# Designing a minibinder for an FHA domain-containing protein, edit by edit

Target, an FHA domain-containing protein (the sequence may be one domain of it): MVKVKCPYCNYEFDYDPHNPYCPNCGSVVPPPSQPQQQPQATPQQPTSQPRLAASRYVIYAVKQDGSRGKVAEVVEGGPEVVLGRYELYSYAWRDPDTISRVHVRFVVRNGKLYVRDDGSINGTYIDGQDIRGKGEVELPPGKEALLVNPKAPVIKLVAEPI
Starting binder, 93 residues: GVSEKDIEKAAQRYVEVHGDDDSFLEIAANPITLNLLLQKKYPGEPPDKAYDKLSKKERKKLFREFKKIFRRLKRKMLRLIRKLRRKLRRKLQ

Folding the sequences together gives this model.
């Protein structure tokens, strides 16, 4: 049992690594001994195994004016990243209530970025296809993941290797 | 409603945690702004439960109010970050 103090509202609570949210303010709280978004794969020199060169991805939310905001980094060997209403609220093109609180999950495996719809109410769409119930689906660099509606999206996500 | 004092305190907390690193500014500002608004509506309720109590009409109003407070919070965060960067630059000269 590890007590932490929320860095945003000072609320003290017992940290749960499976539910790292402040129960008072909803903010993501970093684990007690390191920054929340600092699991960094070691940058690699060019190697004989190309999959190591793409072990880190940045997820961007694309606004209606075409500008992008960084919403996550996903690192091979690091924690899976969950995105939903609270993380994406400012990026909604319309009605953010249609975004599920837990909507999509990202993970890097063998140098590739995968996305899974995590049981959303309204769905996640790649190339117009609803990926609910399809497990992990690759999201190649530049490919769009659309949340809620493939023809009138609420959230548009793209990813790039770093 | 959410006051300028509430916004200033939240912005100061961001800088205390992240220093001059603005790469998490929008990520951090999202839940902070939502909680500021939800705590005014339902004091003492956990934020995730407070949202569930809102009607559909109240959730639309929340989104409109969110956009105003979110901009003000980000502006104050950026102002404090710029002030810290100037202080650090002078220290290195």
């Amino acid at each position: 049992m590890v007590k932490v103090k929320c860095p945003y509202c000072n609320y003290e609570f017992d940290y749960d690594p499976h539910n790292p949210y402040c129960p008072n303010c909803g903010s993501v709280v970093p684990p007690p001994s390191q920054p929340q978004q600092q699991p960094q794969a070691t940058p690699q020199q060019p190697t004989s195994q190309p999959r190591l060169a793409a072990s880190r991805y940045v997820i961007y939310a694309v606004k209606q004016d075409g500008s992008r905001g960084k919403v996550a980094e996903v690192v091979e060997g690091g924690p899976e990243v969950v995105l939903g209403r609270y993380e994406l609220y400012s990026y909604a093109w319309r009605d953010p209530d249609t975004i599920s609180r837990v909507h999509v999950r990202f993970v890097v495996r063998n140098g590739k970025l995968y996305v899974r719809d995590d049981g959303s109410i309204n769905g996640t769409y790649i190339d117009g296809q609803d990926i609910r119930g399809k497990g992990e689906v690759e999201l190649p660099p530049g490919k769009e993941a659309l949340l809620v509606n493939p023809k009138a999206p609420v959230i548009k996500l793209v990813a790039e290797p770093i | 409603g959410v006051s300028e004092k509430d916004i200033e305190k939240a912005a100061q907390r961001y800088v205390e945690v992240h220093g001059d690193d603005d790469s998490f500014l929008e990520i951090a500002a999202n839940p902070i702004t939502l909680n500021l608004l939800l705590q005014k509506k339902y004091p003492g309720e956990p934020p995730d439960k407070a949202y569930d109590k809102l009607s559909k009409k109240e959730r639309k109003k929340l989104f409109r109010e969110f956009k105003k407070i979110f901009r003000r919070l980000k502006r104050k965060m950026l102002r404090l970050i710029r002030k810290l960067r100037r202080k650090l630059r002078r220290k290195l000269q």

The target's binding site has three main parts. A helical stretch, Arg85 to Tyr91, runs through the middle. Beside it lies a loop region, roughly Asn19 to Val28, with Tyr8 and Cys9 close by. At the edges sit Lys70 to Glu73, Pro96, Asp97 and Arg101. It is a surface rich in tyrosine, with charges of both signs.

The binder is a bundle of helices, and helix 2 does much of the work. Its Asn30 hydrogen-bonds to the target's Ser90 and to the backbone of Tyr89 and Ser90, while Leu34 rests on Tyr86 and Tyr89. From helix 4, Phe63 and Phe66 cover Tyr89, and Arg59 pairs with Asp97.

Structures and outcomes here are all computed: a structure prediction model scored each interface, and nothing was measured. Each trial starts from the current lead, the best design so far.

## Trial 1: glutamate 26 to leucine

Glu26, on helix 2 of the binder, only grazes the target's Gly69 and Tyr91. The substitution swaps its negative charge for a greasy side chain. Up, down or flat: predicted binding after glutamate 26 to leucine?

Down, and plainly so; the starting design remains the current lead. Leu26 makes the same light contacts and adds a faint one to Lys70. A likely reason is that leucine gives up a negative charge beside a positive lysine.

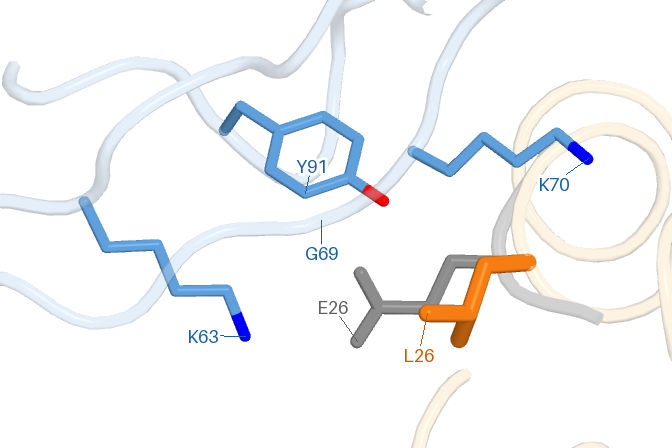
Glutamate 26 to leucine, with the old side chain in gray, the new one in orange and the target's Lys63, Gly69, Lys70 and Tyr91 in blue. Only one of the repeated predictions is pictured each time, with dashes for its possible hydrogen bonds; only those that persist from model to model count as bonds in the text.

## Trial 2: isoleucine 32 to glycine, asparagine 35 to tyrosine, aspartate 48 to methionine, phenylalanine 66 to methionine

On helix 2, Ile32 has no steady target contact and Asn35 rests on Cys25. Asp48, on helix 3, lies against Arg101, and Phe66, on helix 4, covers Tyr89 and Ser90. Would these four substitutions together be a predicted gain or a loss for binding to the target?

A loss, and a large one, so the lead is unchanged. The model no longer settles on a reliable arrangement, which leaves no new contacts to interpret. Glycine tends to loosen helices, which may contribute, but the four changes can't be separated.

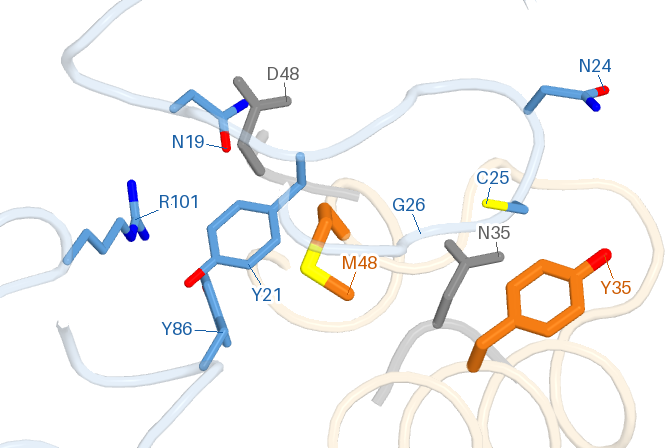
Aspartate 48 to methionine and asparagine 35 to tyrosine, with the target's Asn19, Tyr21, Asn24, Cys25, Gly26, Tyr86 and Arg101.

## Trial 3: proline 31 to arginine

Pro31 sits on helix 2, lightly touching the target's Cys25, Ser27 and Tyr86. Arginine is longer and positively charged. Does the proline 31 to arginine variant enhance the predicted binding of the binder to the target?

Yes, binding is predicted to improve, and this variant becomes the current lead. Arg31 forms a salt bridge with the target's Glu87, and this pairing of opposite charges probably accounts for the gain. The neighboring Asn30 also shifts its hydrogen bonds, reaching the backbone of Tyr86 and Glu87 and letting go of that of Tyr89.

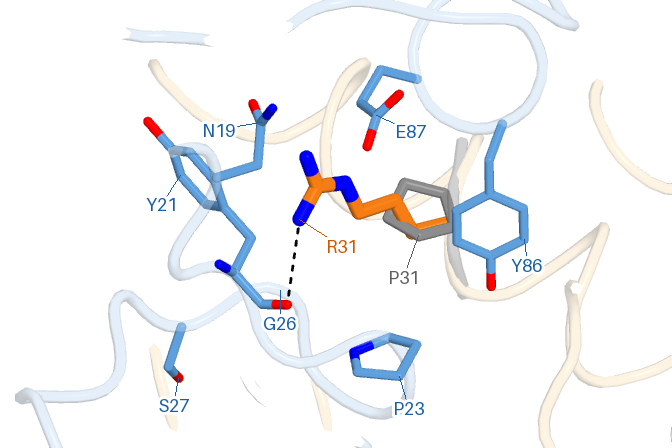
Proline 31 to arginine, with the target's Asn19, Tyr21, Pro23, Gly26, Ser27, Tyr86 and Glu87.

## Trial 4: phenylalanine 24 to leucine, isoleucine 27 to alanine, arginine 31 to isoleucine, phenylalanine 63 to methionine

Phe24, in a loop, has no steady target contact. Ile27 rests on Val71, and Arg31 holds its salt bridge with Glu87. Phe63 covers Tyr89 and Pro96, and its backbone hydrogen-bonds to Tyr89. Might this four-fold variant be expected to bind the target more poorly?

Yes, poorer binding is expected, and the lead stays put. Leu24 now reaches Lys70, Val71 and Ala72, Ala27 keeps Val71, and Ile31 lies against Tyr21, Tyr86 and Glu87. Met63 keeps its packing but loses the backbone hydrogen bond, and the whole pose shifts. One plausible cost is the charge pairing with Glu87, which isoleucine cannot make.

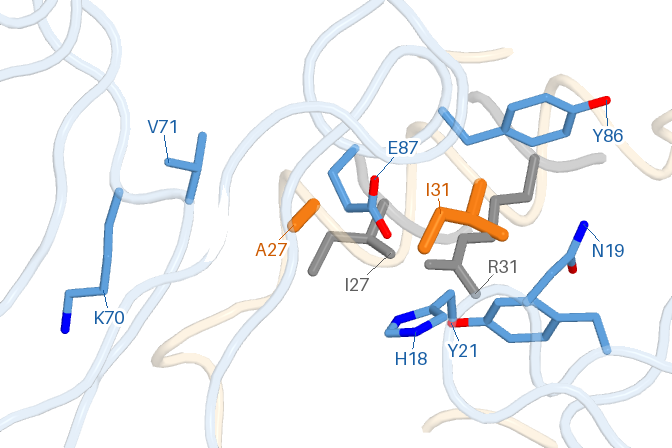
Arginine 31 to isoleucine and isoleucine 27 to alanine, with the target's His18, Asn19, Tyr21, Lys70, Val71, Tyr86 and Glu87.

## Trial 5: isoleucine 27 to leucine, asparagine 30 to tyrosine, asparagine 35 to aspartate, phenylalanine 66 to aspartate

Ile27 lies on Val71. Asn30 hydrogen-bonds to the backbone of Tyr86, Glu87 and Ser90, Asn35 brushes Pro23, Asn24 and Tyr86, and Phe66 covers Tyr89 and Ser90. How might these four substitutions affect how well the binder is predicted to recognise the target?

Recognition suffers badly, and the lead holds. Once more the predicted pose is too uncertain to read contacts from. Aspartate 66 would place a charge where an aromatic ring met Tyr89, a probable handicap, though its share of the loss is unknown.

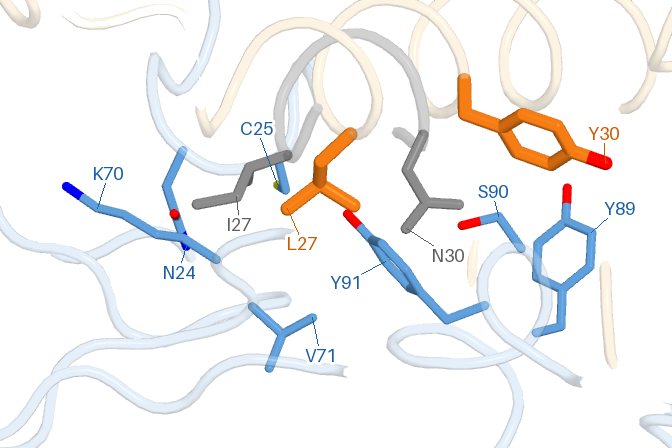
Asparagine 30 to tyrosine and isoleucine 27 to leucine, with the target's Asn24, Cys25, Lys70, Val71, Tyr89, Ser90 and Tyr91.

## Trial 6: glutamate 26 to aspartate, isoleucine 27 to serine, aspartate 52 to glutamate, phenylalanine 63 to methionine

In the lead, Glu26 pairs with the target's Lys63 and hydrogen-bonds to Tyr91. Ile27 packs against Val71, Asp52 on helix 3 pairs with Arg101, and Phe63 covers Tyr89 and Pro96. How does this variant compare with the current lead in its predicted affinity for the target?

It falls plainly short, so nothing is carried forward. Both acids keep their salt bridges, but Asp26 loses Tyr91. Ser27 trades its packing on Val71 for a backbone hydrogen bond to Tyr91, and Met63 retains only Pro96. Serine is probably too small and polar to replace isoleucine against a valine.

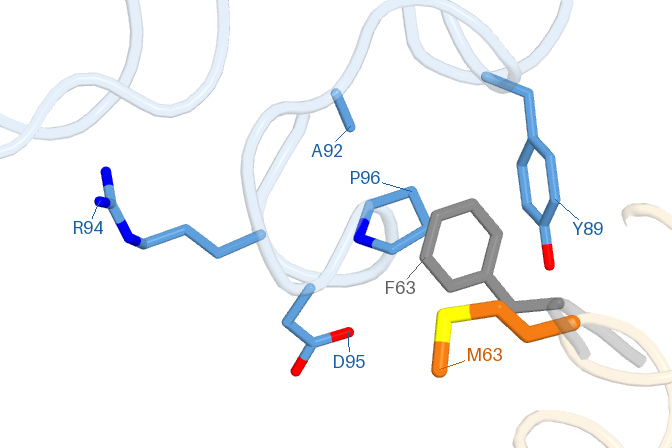
Phenylalanine 63 to methionine, with the target's Tyr89, Ala92, Arg94, Asp95 and Pro96.

## Trial 7: serine 23 to aspartate, asparagine 30 to tryptophan, arginine 31 to glutamine, asparagine 35 to phenylalanine

Ser23, in the loop before helix 2, skims Lys70. Asn30 holds the backbone of Tyr86, Glu87 and Ser90, Arg31 pairs with Glu87, and Asn35 lightly meets Pro23, Asn24 and Tyr86. Up, down or flat: predicted binding after all four change?

Down, by a wide margin, and the lead survives. No trustworthy pose emerges, so the contacts offer no explanation. Tryptophan is much bulkier than asparagine and a poor stand-in for its hydrogen bonds, which may be part of the trouble.

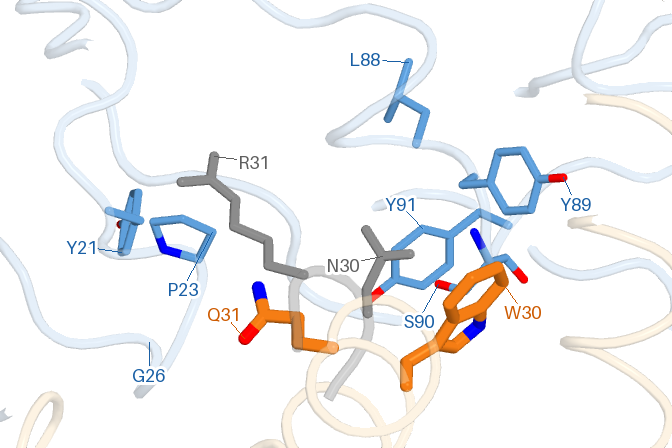
Arginine 31 to glutamine and asparagine 30 to tryptophan, the variant laid onto the earlier design's pose, with the target's Tyr21, Pro23, Gly26, Leu88, Tyr89, Ser90 and Tyr91.

## Trial 8: glutamate 16 to lysine, phenylalanine 24 to leucine, isoleucine 27 to proline, aspartate 48 to tyrosine

Glu16, on helix 1, and Phe24 have no steady target contacts. Ile27 sits on Val71, and Asp48 lies against Arg101. Would this combination be a predicted gain or a loss for binding to the target?

A gain, and all four substitutions join the current lead. The pose shifts. Tyr48 now spans the target's Tyr21, Tyr86 and Arg101, Leu24 reaches Lys70, Val71 and Ala72, and Pro27 touches Val71 and Glu87. Lys16 merely grazes Asn10. The broad aromatic face of Tyr48 may help on this tyrosine-rich surface, but the trial cannot say which change matters most.

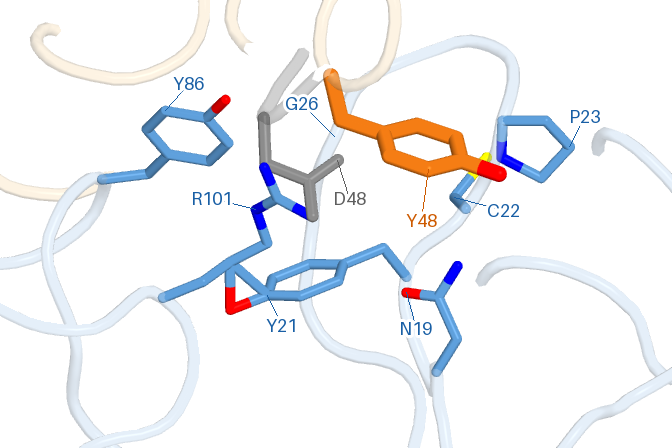
Aspartate 48 to tyrosine, the old binder laid onto the new pose, with the target's Asn19, Tyr21, Cys22, Pro23, Gly26, Tyr86 and Arg101.

## Trial 9: tyrosine 51 to glutamine, phenylalanine 70 to asparagine

Tyr51, on helix 3, packs against Arg85 and Asp97 and hydrogen-bonds to Asp97. Phe70, on helix 4, rests on Ser90. Does the double variant enhance the predicted binding of the binder to the target?

No, it reduces it sharply, and the lead is kept. Gln51 hydrogen-bonds to Arg85 but loses Asp97, Asn70 has no steady contact, and the pose moves. The likely cost is the loss of two aromatic side chains from the interface.

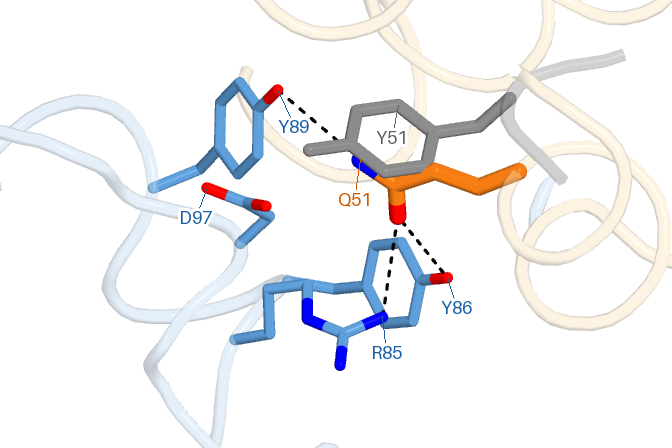
Tyrosine 51 to glutamine, with the target's Arg85, Tyr86, Tyr89 and Asp97.

## Trial 10: arginine 31 to tyrosine

Arg31 now packs against the target's Tyr8 and Ser27 as well as pairing with Glu87. Tyrosine is aromatic and can hydrogen-bond, but it is neutral. Might the arginine 31 to tyrosine variant be expected to bind the target more poorly?

Yes, plainly poorer binding is expected, and arginine stays in the lead. Tyr31 is hardly idle: it hydrogen-bonds to Asn19 and Glu87 and packs on both, along with Tyr21 and Tyr86. The missing salt bridge with Glu87 is the simplest explanation, although the pose shifts too.

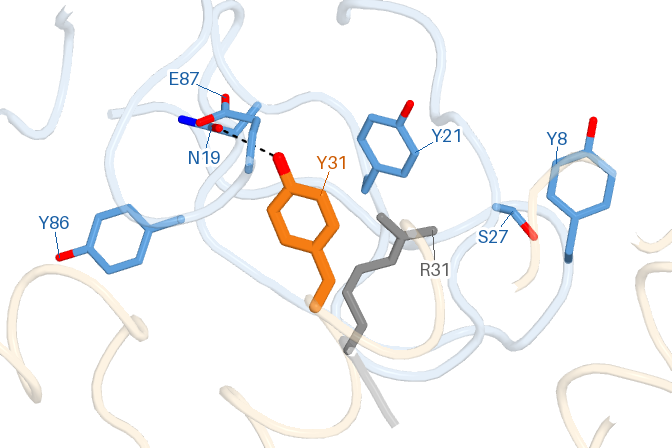
Arginine 31 to tyrosine, with the target's Tyr8, Asn19, Tyr21, Ser27, Tyr86 and Glu87.

## Trial 11: proline 47 to glutamine, aspartate 52 to proline

Both residues are on helix 3. Pro47 lightly touches the target's Pro23 and Tyr86, while Asp52 pairs with Arg101. What would these two substitutions do to how well the binder is predicted to recognise the target?

Recognition suffers, and the lead is retained. Gln47 makes the same slight contacts as before, but Pro52 makes none that last. Losing the negative charge opposite Arg101 is a reasonable suspect, though the pose shifts as well.

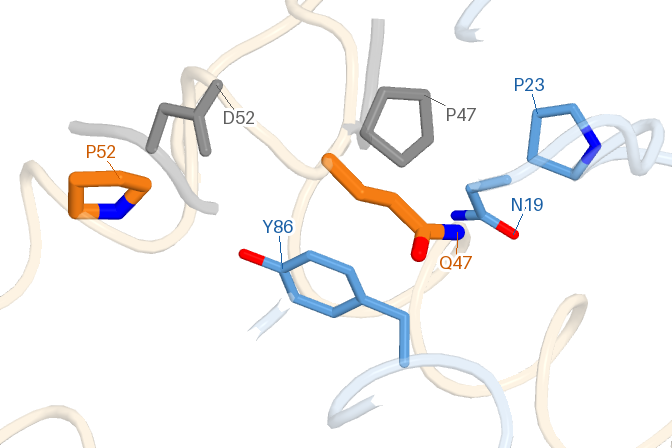
Proline 47 to glutamine and aspartate 52 to proline, the old binder laid onto the new pose, with the target's Asn19, Pro23 and Tyr86.

## Trial 12: lysine 16 to arginine, leucine 62 to valine, phenylalanine 63 to threonine, phenylalanine 66 to tyrosine

Lys16 grazes Asn10, and Leu62 grazes Tyr89. Phe63 packs on Tyr89 and Pro96, with a backbone hydrogen bond to Tyr89, and Phe66 covers Tyr89 and Ser90. How does this variant compare with the current lead in predicted affinity for the target?

It falls short, clearly, and the lead stands. Arg16 loses its contact, and Val62 still only grazes Tyr89. Thr63 hydrogen-bonds to Tyr89 but packs only on Pro96, and Tyr66 no longer packs on Ser90. Small, polar threonine probably covers Tyr89 less well than phenylalanine did.

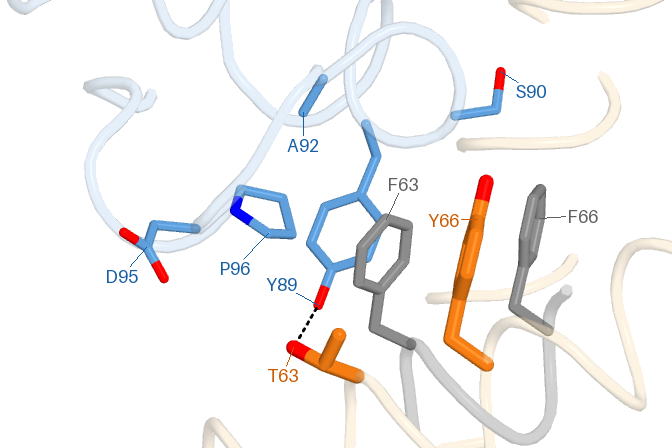
Phenylalanine 63 to threonine and phenylalanine 66 to tyrosine, with the target's Tyr89, Ser90, Ala92, Asp95 and Pro96.

## Trial 13: arginine 13 to alanine, proline 46 to aspartate

Arg13, on helix 1, packs on the target's Tyr8 and Cys9 and hydrogen-bonds to the backbone of Tyr8. Pro46, in the loop before helix 3, rests on Pro23. Up, down or flat: predicted binding after this pair of substitutions?

Up, and both enter the current lead. Ala13 now sits on Tyr21, and Asp46 on Tyr8. As the pose shifts, the binder's Asp6 hydrogen-bonds to Tyr21 and Lys9 bonds to His18 and Asn19, while Asp21 and Ser23 let go of Lys70. Small alanine may let helix 1 sit differently, though the two changes remain entangled.

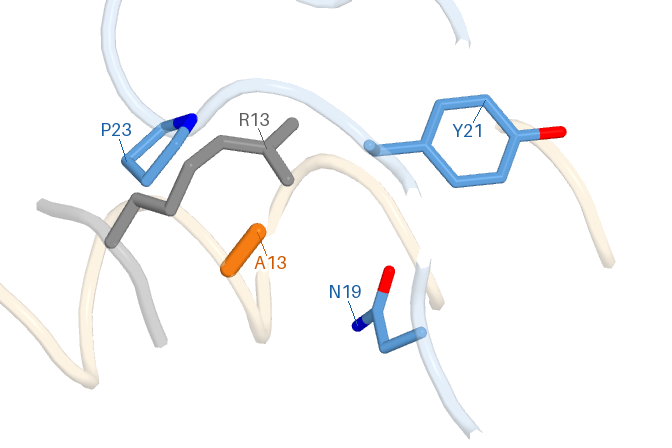
Arginine 13 to alanine, the old binder laid onto the new pose, with the target's Asn19, Tyr21 and Pro23.

## Trial 14: asparagine 30 to leucine, tyrosine 48 to tryptophan

Asn30 hydrogen-bonds to Ser90 and to the backbone of Glu87, Tyr89 and Ser90. Tyr48 now touches Tyr8, Cys9, Cys25, Tyr86 and Arg101. Would this pair be a predicted gain or a loss for binding to the target?

A loss, of plain size, so the lead keeps both residues. Leu30 packs only on Tyr89, and Trp48 only on Arg101. Leucine's side chain cannot hydrogen-bond, which probably hurts beside so many polar partners.

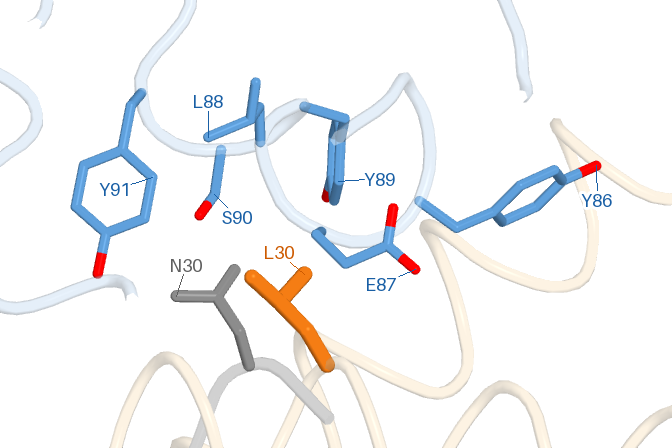
Asparagine 30 to leucine, with the target's Tyr86, Glu87, Leu88, Tyr89, Ser90 and Tyr91.

## Trial 15: alanine 13 to arginine, proline 27 to isoleucine

Ala13 rests on Tyr21, and Pro27 on Val71 and Glu87. Each substitution restores the residue of the starting design. Does the double variant enhance the predicted binding of the binder to the target?

No, it reduces it by a large margin, and the lead is untouched. Arg13 packs on and hydrogen-bonds to Asn24, and Ile27 packs on Tyr21, Lys70 and Val71. But the pose shifts, and Asp6 and Lys9 lose their hydrogen bonds to Tyr21, His18 and Asn19. Bulky arginine may push helix 1 out of place.

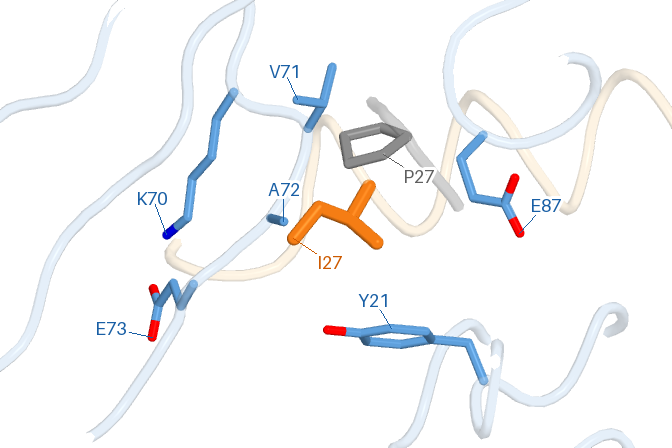
Proline 27 to isoleucine, with the target's Tyr21, Lys70, Val71, Ala72, Glu73 and Glu87.

## Trial 16: serine 23 to aspartate, leucine 34 to tyrosine

Ser23 grazes Lys70 and Glu73, and Leu34 packs on Tyr86 and Tyr89. Might this variant be expected to bind the target more poorly?

Yes, much more poorly, and the lead remains. Yet Asp23 forms a salt bridge with Lys70, albeit close to the like-charged Glu73, and Tyr34 touches the same two tyrosines as leucine did. A few nearby contacts fade, such as Leu38 on Tyr86, but the contacts don't really explain so large a drop.

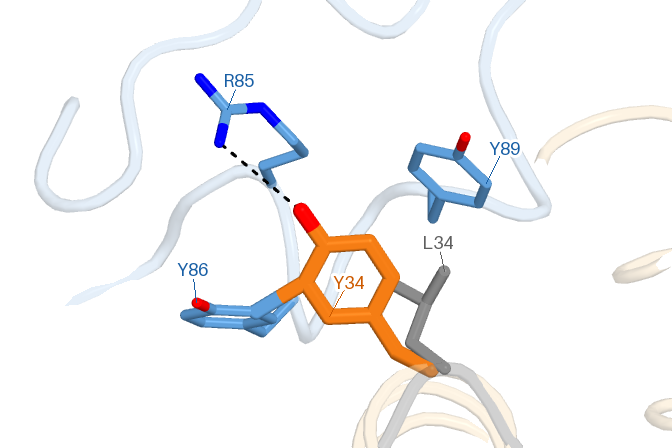
Leucine 34 to tyrosine, with the target's Arg85, Tyr86 and Tyr89.

## Trial 17: glutamine 39 to phenylalanine, leucine 62 to tryptophan

Gln39, on helix 2, hydrogen-bonds to the backbone of Gly26 and Val28 and packs on Ser27. Leu62 only grazes Tyr89. What would these substitutions do to how well the binder is predicted to recognise the target?

Recognition suffers severely, and the lead does not change. Phe39 turns to Pro20 and Tyr21, Trp62 still only grazes Tyr89, and Asp6 and Lys9 lose their hydrogen bonds. Phenylalanine cannot replace glutamine's hydrogen bonds to the loop, a likely part of the cost.

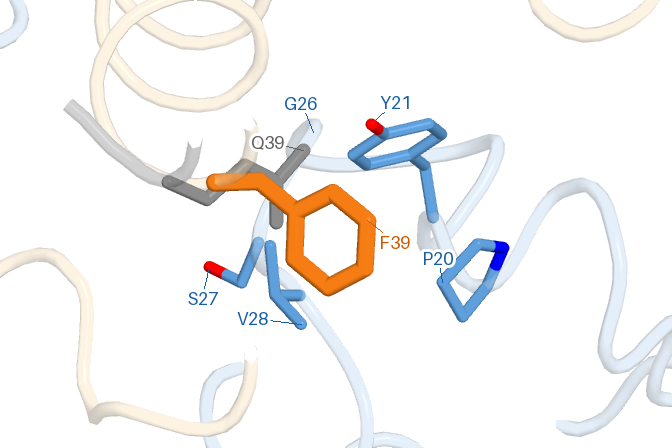
Glutamine 39 to phenylalanine, with the target's Pro20, Tyr21, Gly26, Ser27 and Val28.

## The best design

The lead from trial 13 is the overall best, and its binding is predicted to be far better than the starting design's. It carries arginine 31, lysine 16, leucine 24, proline 27, tyrosine 48, alanine 13 and aspartate 46.

Final binder: GVSEKDIEKAAQAYVKVHGDDDSLLEPAANRITLNLLLQKKYPGEDPYKAYDKLSKKERKKLFREFKKIFRRLKRKMLRLIRKLRRKLRRKLQ

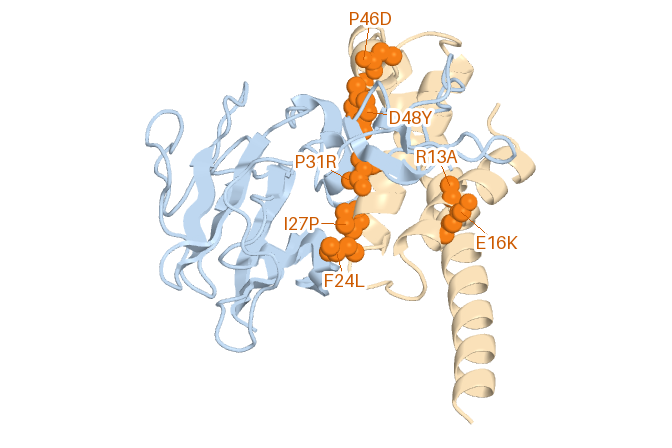
The whole final complex, with the target in pale blue, the binder in pale orange and the side chains that differ from the start as orange spheres.

## What this target wants from a binder

The predictions favor a positive charge at position 31, facing the target's Glu87. This is the best-supported lesson, because arginine beats both proline and tyrosine there in single substitutions. Glutamate at 26 also has direct support against leucine, near Lys63, Lys70 and Tyr91.

Other lessons come from combined changes and are less certain. Position 30 seems to want a compact polar residue: asparagine serves the Glu87 to Ser90 stretch, and every variant with tyrosine, tryptophan or leucine there fares worse. Glutamine 39 appears to play a similar role for the Gly26 to Val28 loop. Around Tyr89, the predictions favor keeping leucine 34 and phenylalanines 63 and 66, and tyrosine 51 looks valuable beside Arg85 and Asp97. Tyrosine at 48 suits the patch formed by Tyr8, Tyr86 and Arg101, while small alanine at 13 accompanies a better fit of helix 1 near Tyr21.

What to avoid follows from this: removing the charge that faces Glu87, putting bulky or greasy side chains where asparagine 30 and glutamine 39 hydrogen-bond, and trimming the aromatic residues around Tyr89. Extra contacts alone are a poor guide, as tyrosine 31 shows: it touches plenty, yet is predicted to bind less well than arginine.